Interviewer: This site offers nonpolar side chains, exposed backbone and charged loops side by side, so a binder has to cover greasy surface while satisfying the polar groups around it. The target is a bacterial plasmid pRiA4b ORF-3 family protein, and the binder is a nanobody.

Target sequence: MSLRDVEPEVWRRIVVRSEMPLRKLSLALERAMGWEGYHLHLFDVAGVLFGEPDEDADYMIHENAAAVKHLLPRVGASLRWDYDFGDGWEHDVVVEAIESAVDGKRYPVCLDGARACPPEDCGGTSGYERLLAALADPNDPEHERLVEWAPDGFDPQVFDLVAANRRLRAR

Starting nanobody: EVQLVESGGGLVQAGGSLRLSCVASGITLSIYFTAWYRQPPGNERDWVATIFDGDPYYADSVKGRFTVSRDNAKNTLYLQMNSLEPEDTATYYCWDNDANIWGQGTLVTVSS

Predicted complex (target, then binder):
């Protein structure tokens, strides 16, 4: 999974069961990434949308009707996962491998990744670029305010694999 | 040889009806995820209708006018198009998610 339109690239490599319900896939993506789960999401496969439709969104397939294998049946299959329709975070999800589950291994699991998740409500890709610029320059007029606003210990260059897997196992 | 072949397109007057067919050969159509798309002249390809796990879904612009169905014995996906409007003029494509293949398309022209 790779966060779209962010440089340097923010990404995660995760393993999930192909039978995983799509609702649980969304939770795994949030947790692997580091999103807090306060916002709506959807899946897009070739323009067909999956999510939690409201009463007027009959064109959207309810995510409870689907599993990972139904959307991503082969290596190279891909979807777009959108988180927070206000900030507009788009993620590219691509199948790298399909393998037999390993006996005794827990899934989902995060194998690798790079860089921190952007802070919730930072204003999308443009707001995140502004945040990074301000944090990097002590002379920026917004430096002190944004340092205080950012999550404690936020480091945009750091990916914590142990923390990602702790989130994936949380209830 | 793996392919999808659309047919049933043509010229029709506004308010008319057409039935499109998509016949798969070399593969079995996905039992979970197949769809119809259309590409209006000079525009991008738009989603029209899907059968997902046996249930039909429609874009708002065609809901109530179009009906998607399938015949598994004939390995064929159908699109029944009623109350056609000039805005429905497009090349119509079928798509199968399992193989990730598209047909070559069938042109539908709706005149007023």
């Amino acid at each position: 999974m790779s966060l779209r339109d962010v440089e340097p690239e923010v990404w995660r490599r995760i393993v999930v069961r192909s039978e995983m319900p799509l609702r649980k896939l969304s939770l795994a993506l949030e947790r692997a990434m580091g999103w807090e789960g306060y916002h709506l999401h959807l899946f897009d496969v070739a323009g067909v949308l999956f999510g939690e439709p409201d009463e007027d969104a009959d064109y959207m397939i309810h995510e409870n009707a689907a599993a990972v294998k139904h959307l991503l049946p082969r290596v190279g299959a891909s979807l777009r996962w959108d988180y927070d329709f206000g900030d507009g975070w788009e993620h590219d999800v691509v199948v790298e491998a399909i393998e037999s589950a390993v006996d005794g291994k827990r899934y989902p699991v995060c194998l690798d990744g790079a860089r921190a998740c952007p802070p919730e409500d930072c204003g999308g890709t443009s707001g995140y670029e502004r945040l990074l610029a301000a944090l990097a320059d002590p002379n920026d007029p917004e430096h002190e305010r944004l340092v205080e606003w950012a999550p404690d210990g936020f480091d945009p260059q750091v990916f914590d694999l142990v923390a990602a897997n702790r989130r994936l196992r949380a209830r | 040889e793996v392919q999808l072949v659309e047919s049933g397109g043509g010229l029709v007057q506004a308010g008319g009806s057409l039935r499109l067919s998509c016949v798969a050969s070399g593969i079995t159509l996905s039992i979970y995820f197949t769809a119809w798309y259309r590409q209006p002249p000079g525009n991008e390809r738009d989603w029209v209708a899907t059968i997902f796990d046996g249930d039909p879904y429609y874009a708002d612009s065609v809901k109530g006018r179009f009906t998607v169905s399938r015949d598994n014995a004939k390995n064929t996906l159908y699109l029944q198009m009623n109350s056609l409007e000039p805005e429905d003029t497009a090349t119509y494509y079928c798509w199968d998610n399992d193989a990730n293949i598209w047909g070559q398309g069938t042109l539908v022209t709706v005149s007023s």

How should we read what follows?

Designer: Every structure and binding outcome here is computed, not measured. Numbering runs sequentially along each chain, without an antibody scheme. Each design is compared with the parent, the best one so far.

Interviewer: Could changing the binder's Tyr57 to Ser, in CDR2, give a tighter hold on the target?

Designer: No, the predicted hold is looser. The tyrosine rests against the target's Ile61, which serine hardly reaches. Losing that cover probably outweighs a new contact between the binder's Asn97 and the target's Pro73. We keep tyrosine.

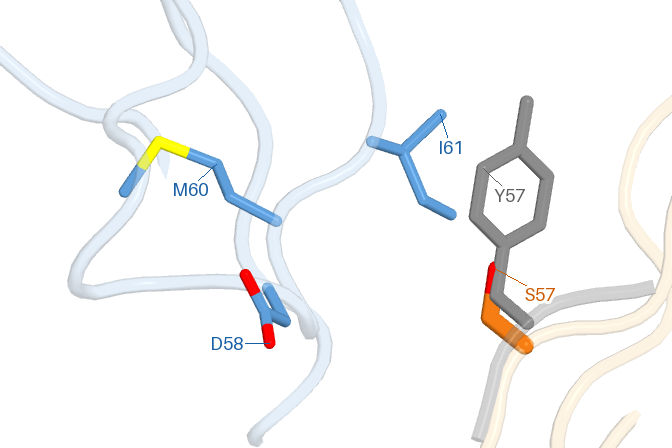
Tyr57 to Ser near the target's Asp58, Met60 and Ile61, with the old side chain gray, the new one orange and target residues blue. In every panel, a dashed line is a polar contact in that particular model; the text follows the consensus of the predictions, so the two can differ.

Interviewer: Is Phe52 to Pro, also in CDR2, harmful or helpful to the complex?

Designer: Very harmful, by prediction. The phenylalanine nestles among the target's Phe50, Ile61, Ala66, His70 and Leu71, a largely nonpolar patch. With proline, the binder has no reliable placement. Proline offers less surface and may also distort the loop, so the parent stays.

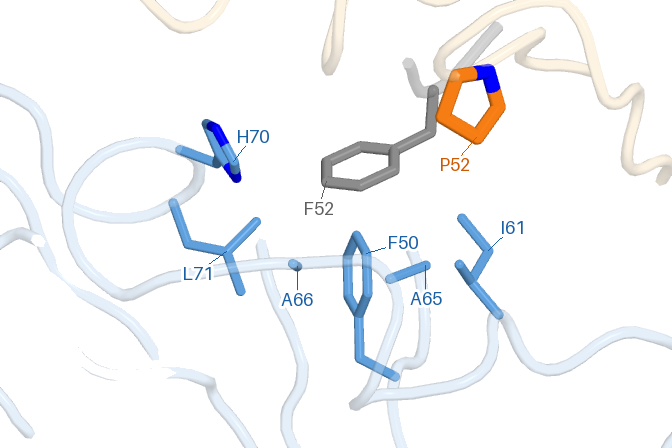
Phe52 to Pro among the target's Phe50, Ile61, Ala66, His70 and Leu71.

Interviewer: Does binding rise after the binder's Tyr58 to Arg?

Designer: Yes, predicted binding rises. This CDR2 tyrosine only grazes the target's Tyr59, whereas arginine forms a backbone-to-backbone hydrogen bond with the target's Asp58. The binder's Tyr57 also gains contact with the target's Asp58 and Met60, and its Lys63 bonds to the backbone of the target's Asp56. Positive charge plausibly suits this acidic loop. This becomes the parent.

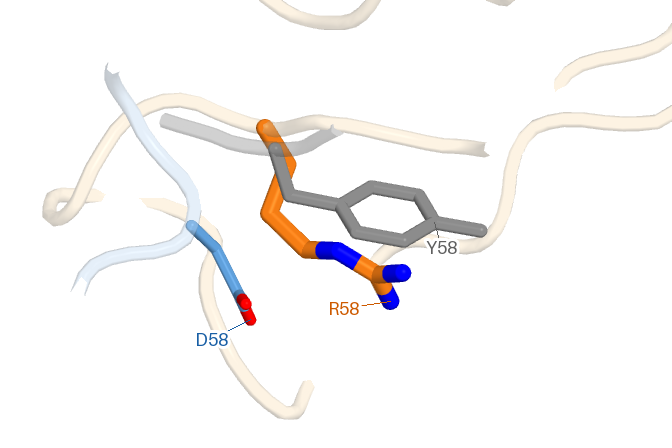
The binder's Tyr58 to Arg beside the target's Asp58.

Interviewer: Could Phe52 to Ala tighten the hold?

Designer: No, the modelled hold is far looser, and the design is dropped. No dependable binding arrangement emerges. A methyl group presumably cannot fill the space the ring occupies between the target's Phe50, Ile61 and His70.

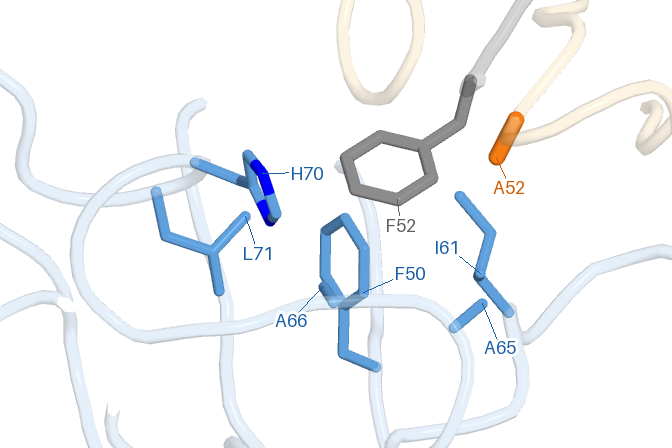
Phe52 to Ala facing the target's Phe50, Ile61, His70 and Leu71.

Interviewer: Is Asn100 to Arg, in CDR3, harmful or helpful?

Designer: It is predicted to be very harmful. Asparagine lies against the target's Arg74. Arginine keeps that contact and reaches the target's Ala77, but the backbone bond from the binder's Asn97 to Arg74 disappears, as does Lys63's bond to the target's Asp56. Repulsion between the arginines is a possible cause. Asn100 stays.

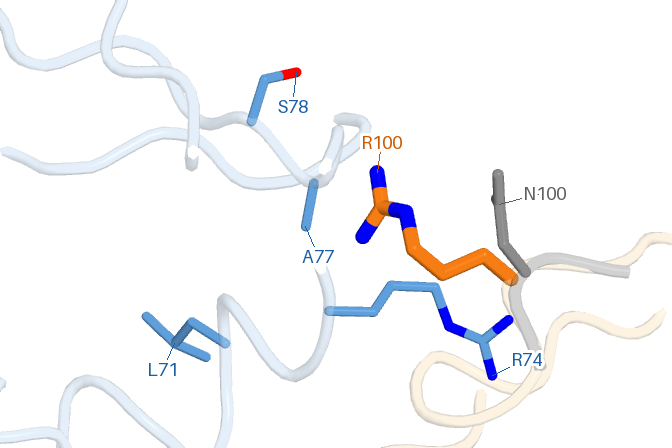
Asn100 to Arg near the target's Arg74 and Ala77.

Interviewer: Does binding rise with Phe52 to Asn plus Asp98 to Asn, in CDR3?

Designer: No, computed binding falls sharply, with no trustworthy placement, so neither is kept. Asp98 only skims the target's Pro73 and Arg74 in the parent. I suspect the polar amide facing Phe52's nonpolar patch, but the pair cannot be separated here.

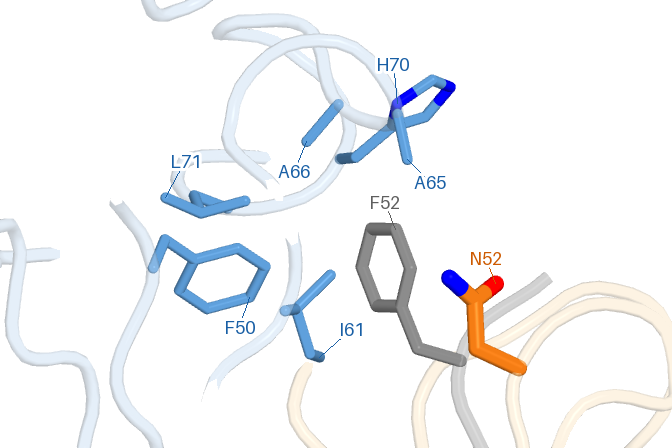
Phe52 to Asn, with the variant laid onto the parent's pose, near the target's Phe50, Ile61 and His70.

Interviewer: Could Asn97 to Ala, in CDR3, strengthen the hold?

Designer: No, a much weaker hold is expected. Asparagine hydrogen-bonds to the backbone of the target's His70 and Leu71. Alanine keeps the main-chain bond to the target's Arg74 but loses the others, probably leaving those backbone groups unsatisfied. Even with a new salt bridge from the binder's Arg58 to the target's Asp58, the design is set aside.

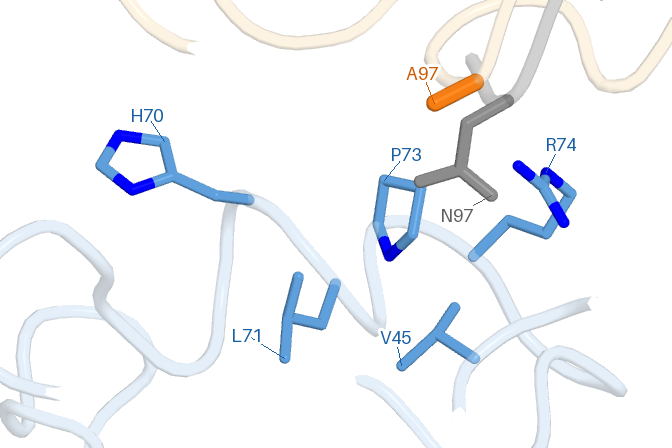
Asn97 to Ala beside the target's His70, Leu71 and Arg74.

Interviewer: Is Tyr32 to Leu, in CDR1, together with Asn97 to Gly harmful or helpful?

Designer: Strongly harmful in the prediction. Leucine preserves tyrosine's contact with the target's His70, but glycine gives up asparagine's hydrogen bonds and merely brushes the target's Pro73. That loss is the likelier cause, given the alanine result, though other contacts shift too. The parent stands.

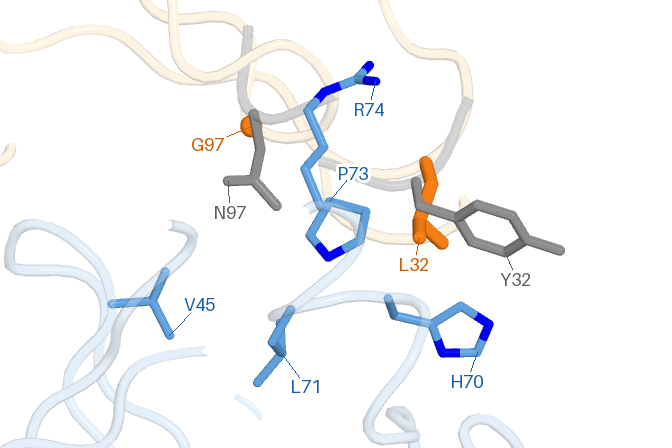
Asn97 to Gly and Tyr32 to Leu near the target's His70, Leu71, Pro73 and Arg74.

Interviewer: Tell me whether binding rises after Phe33 to Ser, in CDR1.

Designer: No, predicted binding drops steeply. The ring covers Val45, Val48 and Phe50 on the target's strands, and with serine the binder's position becomes uncertain. A small hydroxyl group seems a poor substitute on so greasy a surface. We keep Phe33.

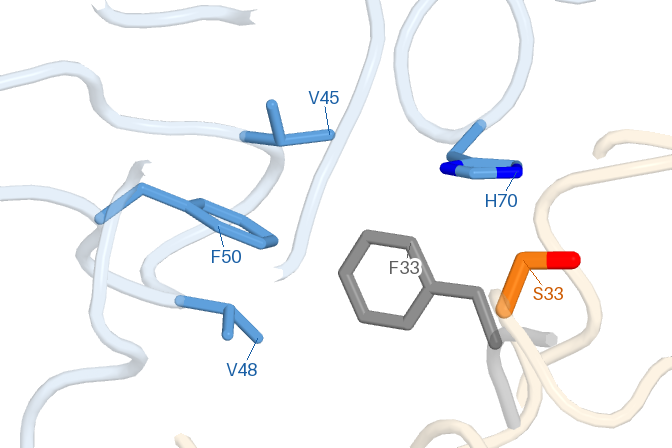
Phe33 to Ser, with the variant laid onto the parent's pose, facing the target's Val45, Val48 and Phe50.

Interviewer: Could Phe52 to Ile give a firmer hold?

Designer: No, the modelled hold stays similar. Isoleucine retains the target's Phe50, Ile61 and His70 but loses Ala66 and Leu71, and the binder's Phe33 picks up Leu71. This suggests that sufficient nonpolar bulk matters more here than an aromatic ring. With no clear gain, Phe52 remains.

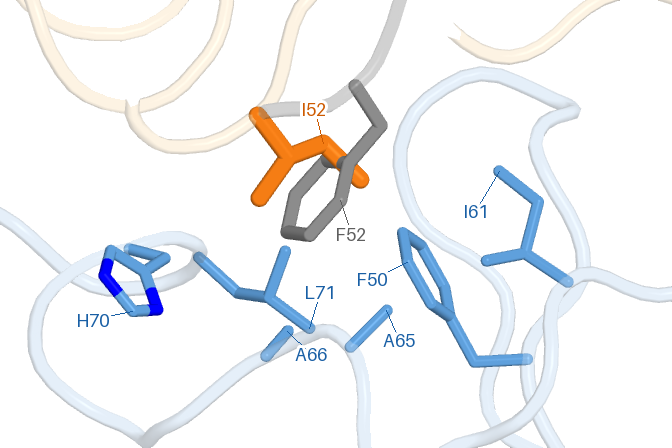
Phe52 to Ile among the target's Phe50, Ile61, Ala66, His70 and Leu71.

Interviewer: Is Asp98 to Leu harmful or helpful?

Designer: Helpful, according to the prediction. Aspartate makes only glancing contact with the target's Pro73 and Arg74, while leucine settles against Pro73. Proline's hydrocarbon ring is likely a better partner for leucine than for a carboxylate. The new parent carries Arg58 and Leu98.

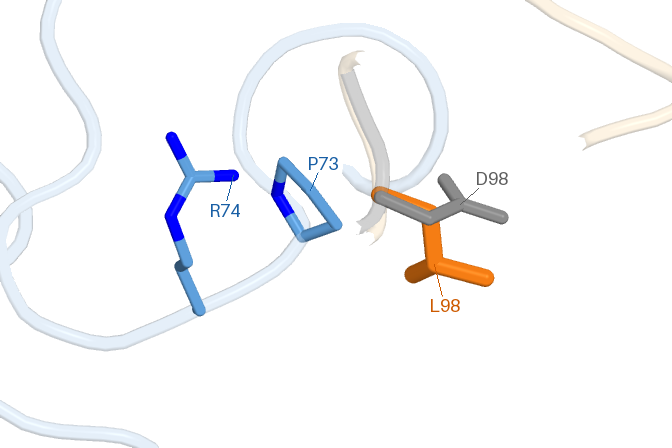
Asp98 to Leu beside the target's Pro73 and Arg74.

Interviewer: Does binding rise after Phe33 to Trp with Asn97 to Ala?

Designer: No, computed binding falls a long way, and no credible arrangement is found. Tryptophan might crowd the target's Val45, Val48 and Phe50, but the alanine replacement is already damaging alone, so tryptophan's share is unknown. Neither carries forward.

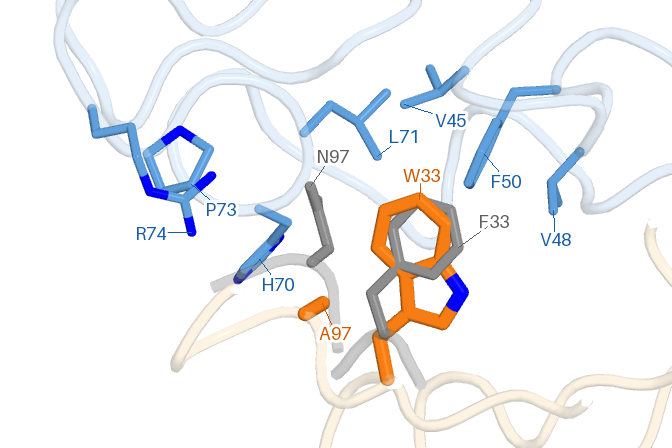
Phe33 to Trp and Asn97 to Ala near the target's Val45, Val48, Phe50, His70 and Leu71.

Interviewer: Could Asn97 to Ser with Leu98 to Phe tighten the hold?

Designer: No, the expected hold is looser. Serine loses asparagine's hydrogen bonds and only just reaches the target's His70 and Pro73. Phenylalanine keeps Pro73 and adds contact and a backbone bond with the target's Arg74. It may partly compensate for a serine that is too short, but it is not tested alone. The parent is unchanged.

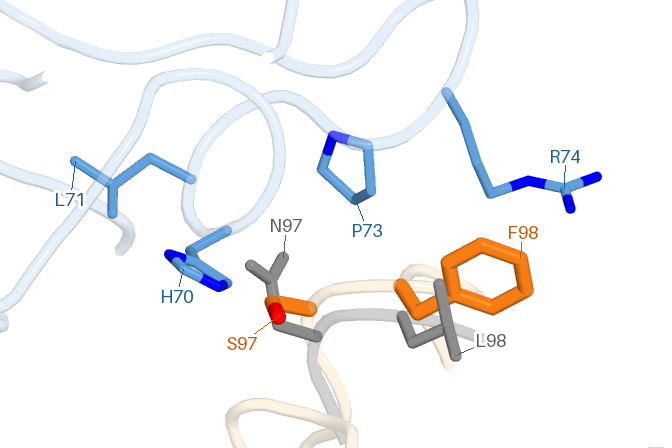
Asn97 to Ser and Leu98 to Phe near the target's His70, Leu71, Pro73 and Arg74.

Interviewer: Does Trp95 to Asn, in CDR3, harm or help the complex?

Designer: It does great harm in the prediction. Tryptophan leans on the target's Ala46, while asparagine finds no lasting contact. The binder's Asn97 also loses its bond to the target's Leu71 and its contact with Pro73, so the large ring may help position CDR3. Trp95 is retained.

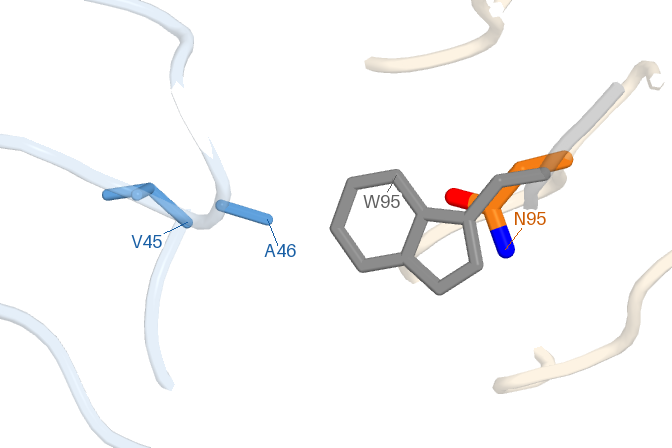
Trp95 to Asn near the target's Val45 and Ala46.

Interviewer: Does binding rise after the binder's Arg58 to Lys?

Designer: No, predicted binding stays about flat. In this parent, arginine makes backbone hydrogen bonds with the target's Asp58 and Tyr59, and lysine keeps the one to Asp58. Both are long and positive, which may explain why either serves. Arginine stays.

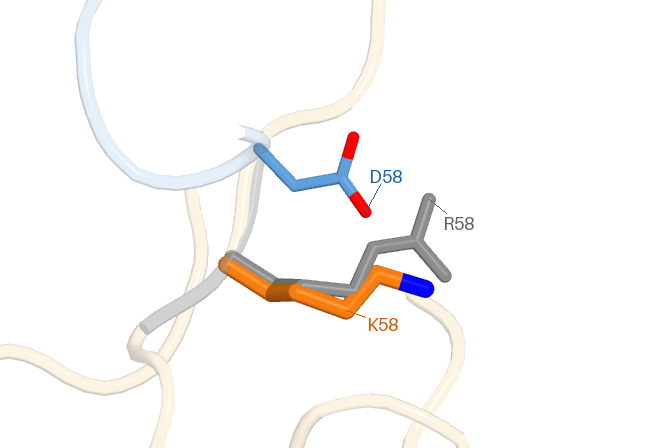
The binder's Arg58 to Lys beside the target's Asp58.

Interviewer: Could Tyr57 to Phe plus Asn97 to Phe give a tighter hold?

Designer: No, the computed hold is much looser. Phe57 keeps tyrosine's contacts with the target's Asp58, Met60 and Ile61. Phe97 reaches the target's Val45 but loses the bonds to His70 and Leu71, which its ring cannot supply. That makes position 97 the likelier cause, and both replacements are left behind.

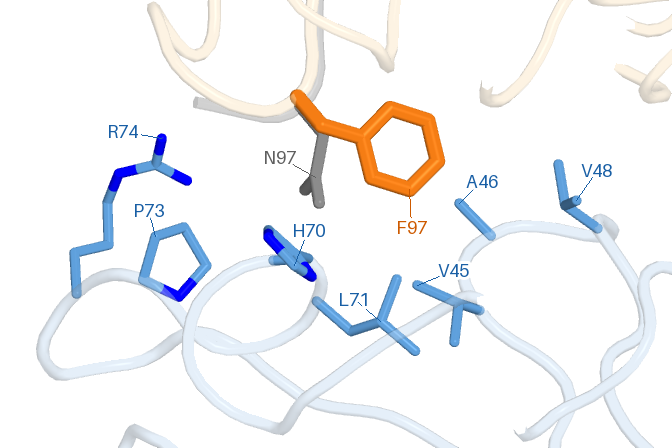
Asn97 to Phe near the target's Val45, His70, Leu71 and Arg74.

Interviewer: Is the binder's Thr50 to Ser, in CDR2, harmful or helpful?

Designer: Very harmful, as modelled. Threonine lightly touches the target's Val48 and Ile61, and serine only Val48. Such faint contacts do not explain so large a drop. The missing methyl might support neighboring side chains, but that is conjecture. We keep threonine.

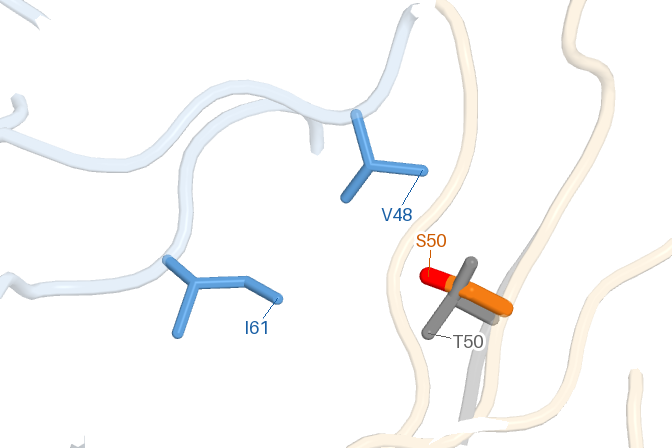
The binder's Thr50 to Ser near the target's Val48 and Ile61.

Interviewer: Does binding rise after Tyr32 to Thr together with Asp55 to Thr, in CDR2?

Designer: Yes, predicted binding rises, and both are kept. Thr32 has less contact with the target's His70 than tyrosine does, and neither residue at 55 engages the target steadily. The binder's Trp95 gains the target's Val45. These contacts explain little, and neither replacement can take the credit alone.

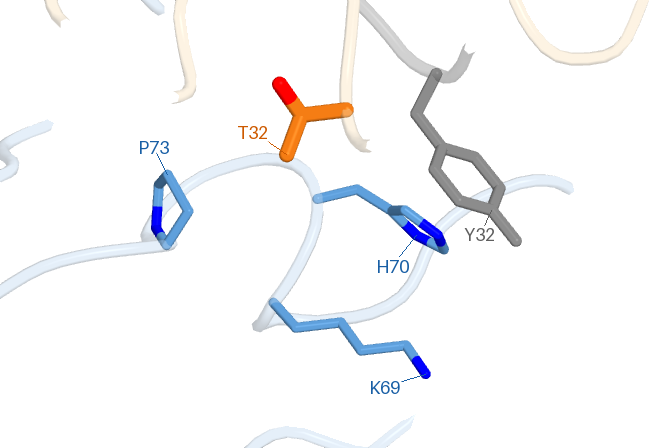
Tyr32 to Thr near the target's Lys69, His70 and Pro73.

Interviewer: Which design comes out best overall?

Designer: That one, combining Tyr32 to Thr, Asp55 to Thr, Tyr58 to Arg and Asp98 to Leu. Its predicted binding is far better than the start's, and its interface is modelled with confidence.

Final nanobody: EVQLVESGGGLVQAGGSLRLSCVASGITLSITFTAWYRQPPGNERDWVATIFDGTPYRADSVKGRFTVSRDNAKNTLYLQMNSLEPEDTATYYCWDNLANIWGQGTLVTVSS

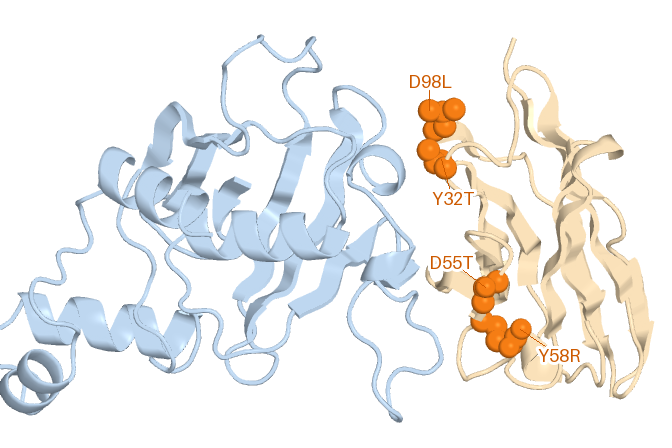
The whole final complex, with the target pale blue, the binder pale orange and side chains that differ from the start as orange spheres.

Interviewer: So what does this target want from a binder?

Designer: The predictions favor a nonpolar core: the binder's Phe33 over the target's Val45, Val48 and Phe50, phenylalanine or isoleucine at 52 against Phe50, Ile61 and His70, and Trp95 beside Ala46. They also favor keeping the binder's Thr50 and a ring at 57. The binder's framework residues Tyr37, Trp47, Asp60 and Lys63 make further contacts, but their importance is untested.

Among polar contacts, they favor Asn97 bonding to the backbone of the target's His70 and Leu71, since every design replacing it fares worse. At the edges, they prefer arginine or lysine at 58 by the target's acidic loop, and leucine at 98 against its Pro73. The threonines at 32 and 55 are supported only as a pair.

They argue against small or polar side chains at 33, 52, 57 and 95, even the slight trimming of Thr50, and arginine at 100 beside the target's Arg74.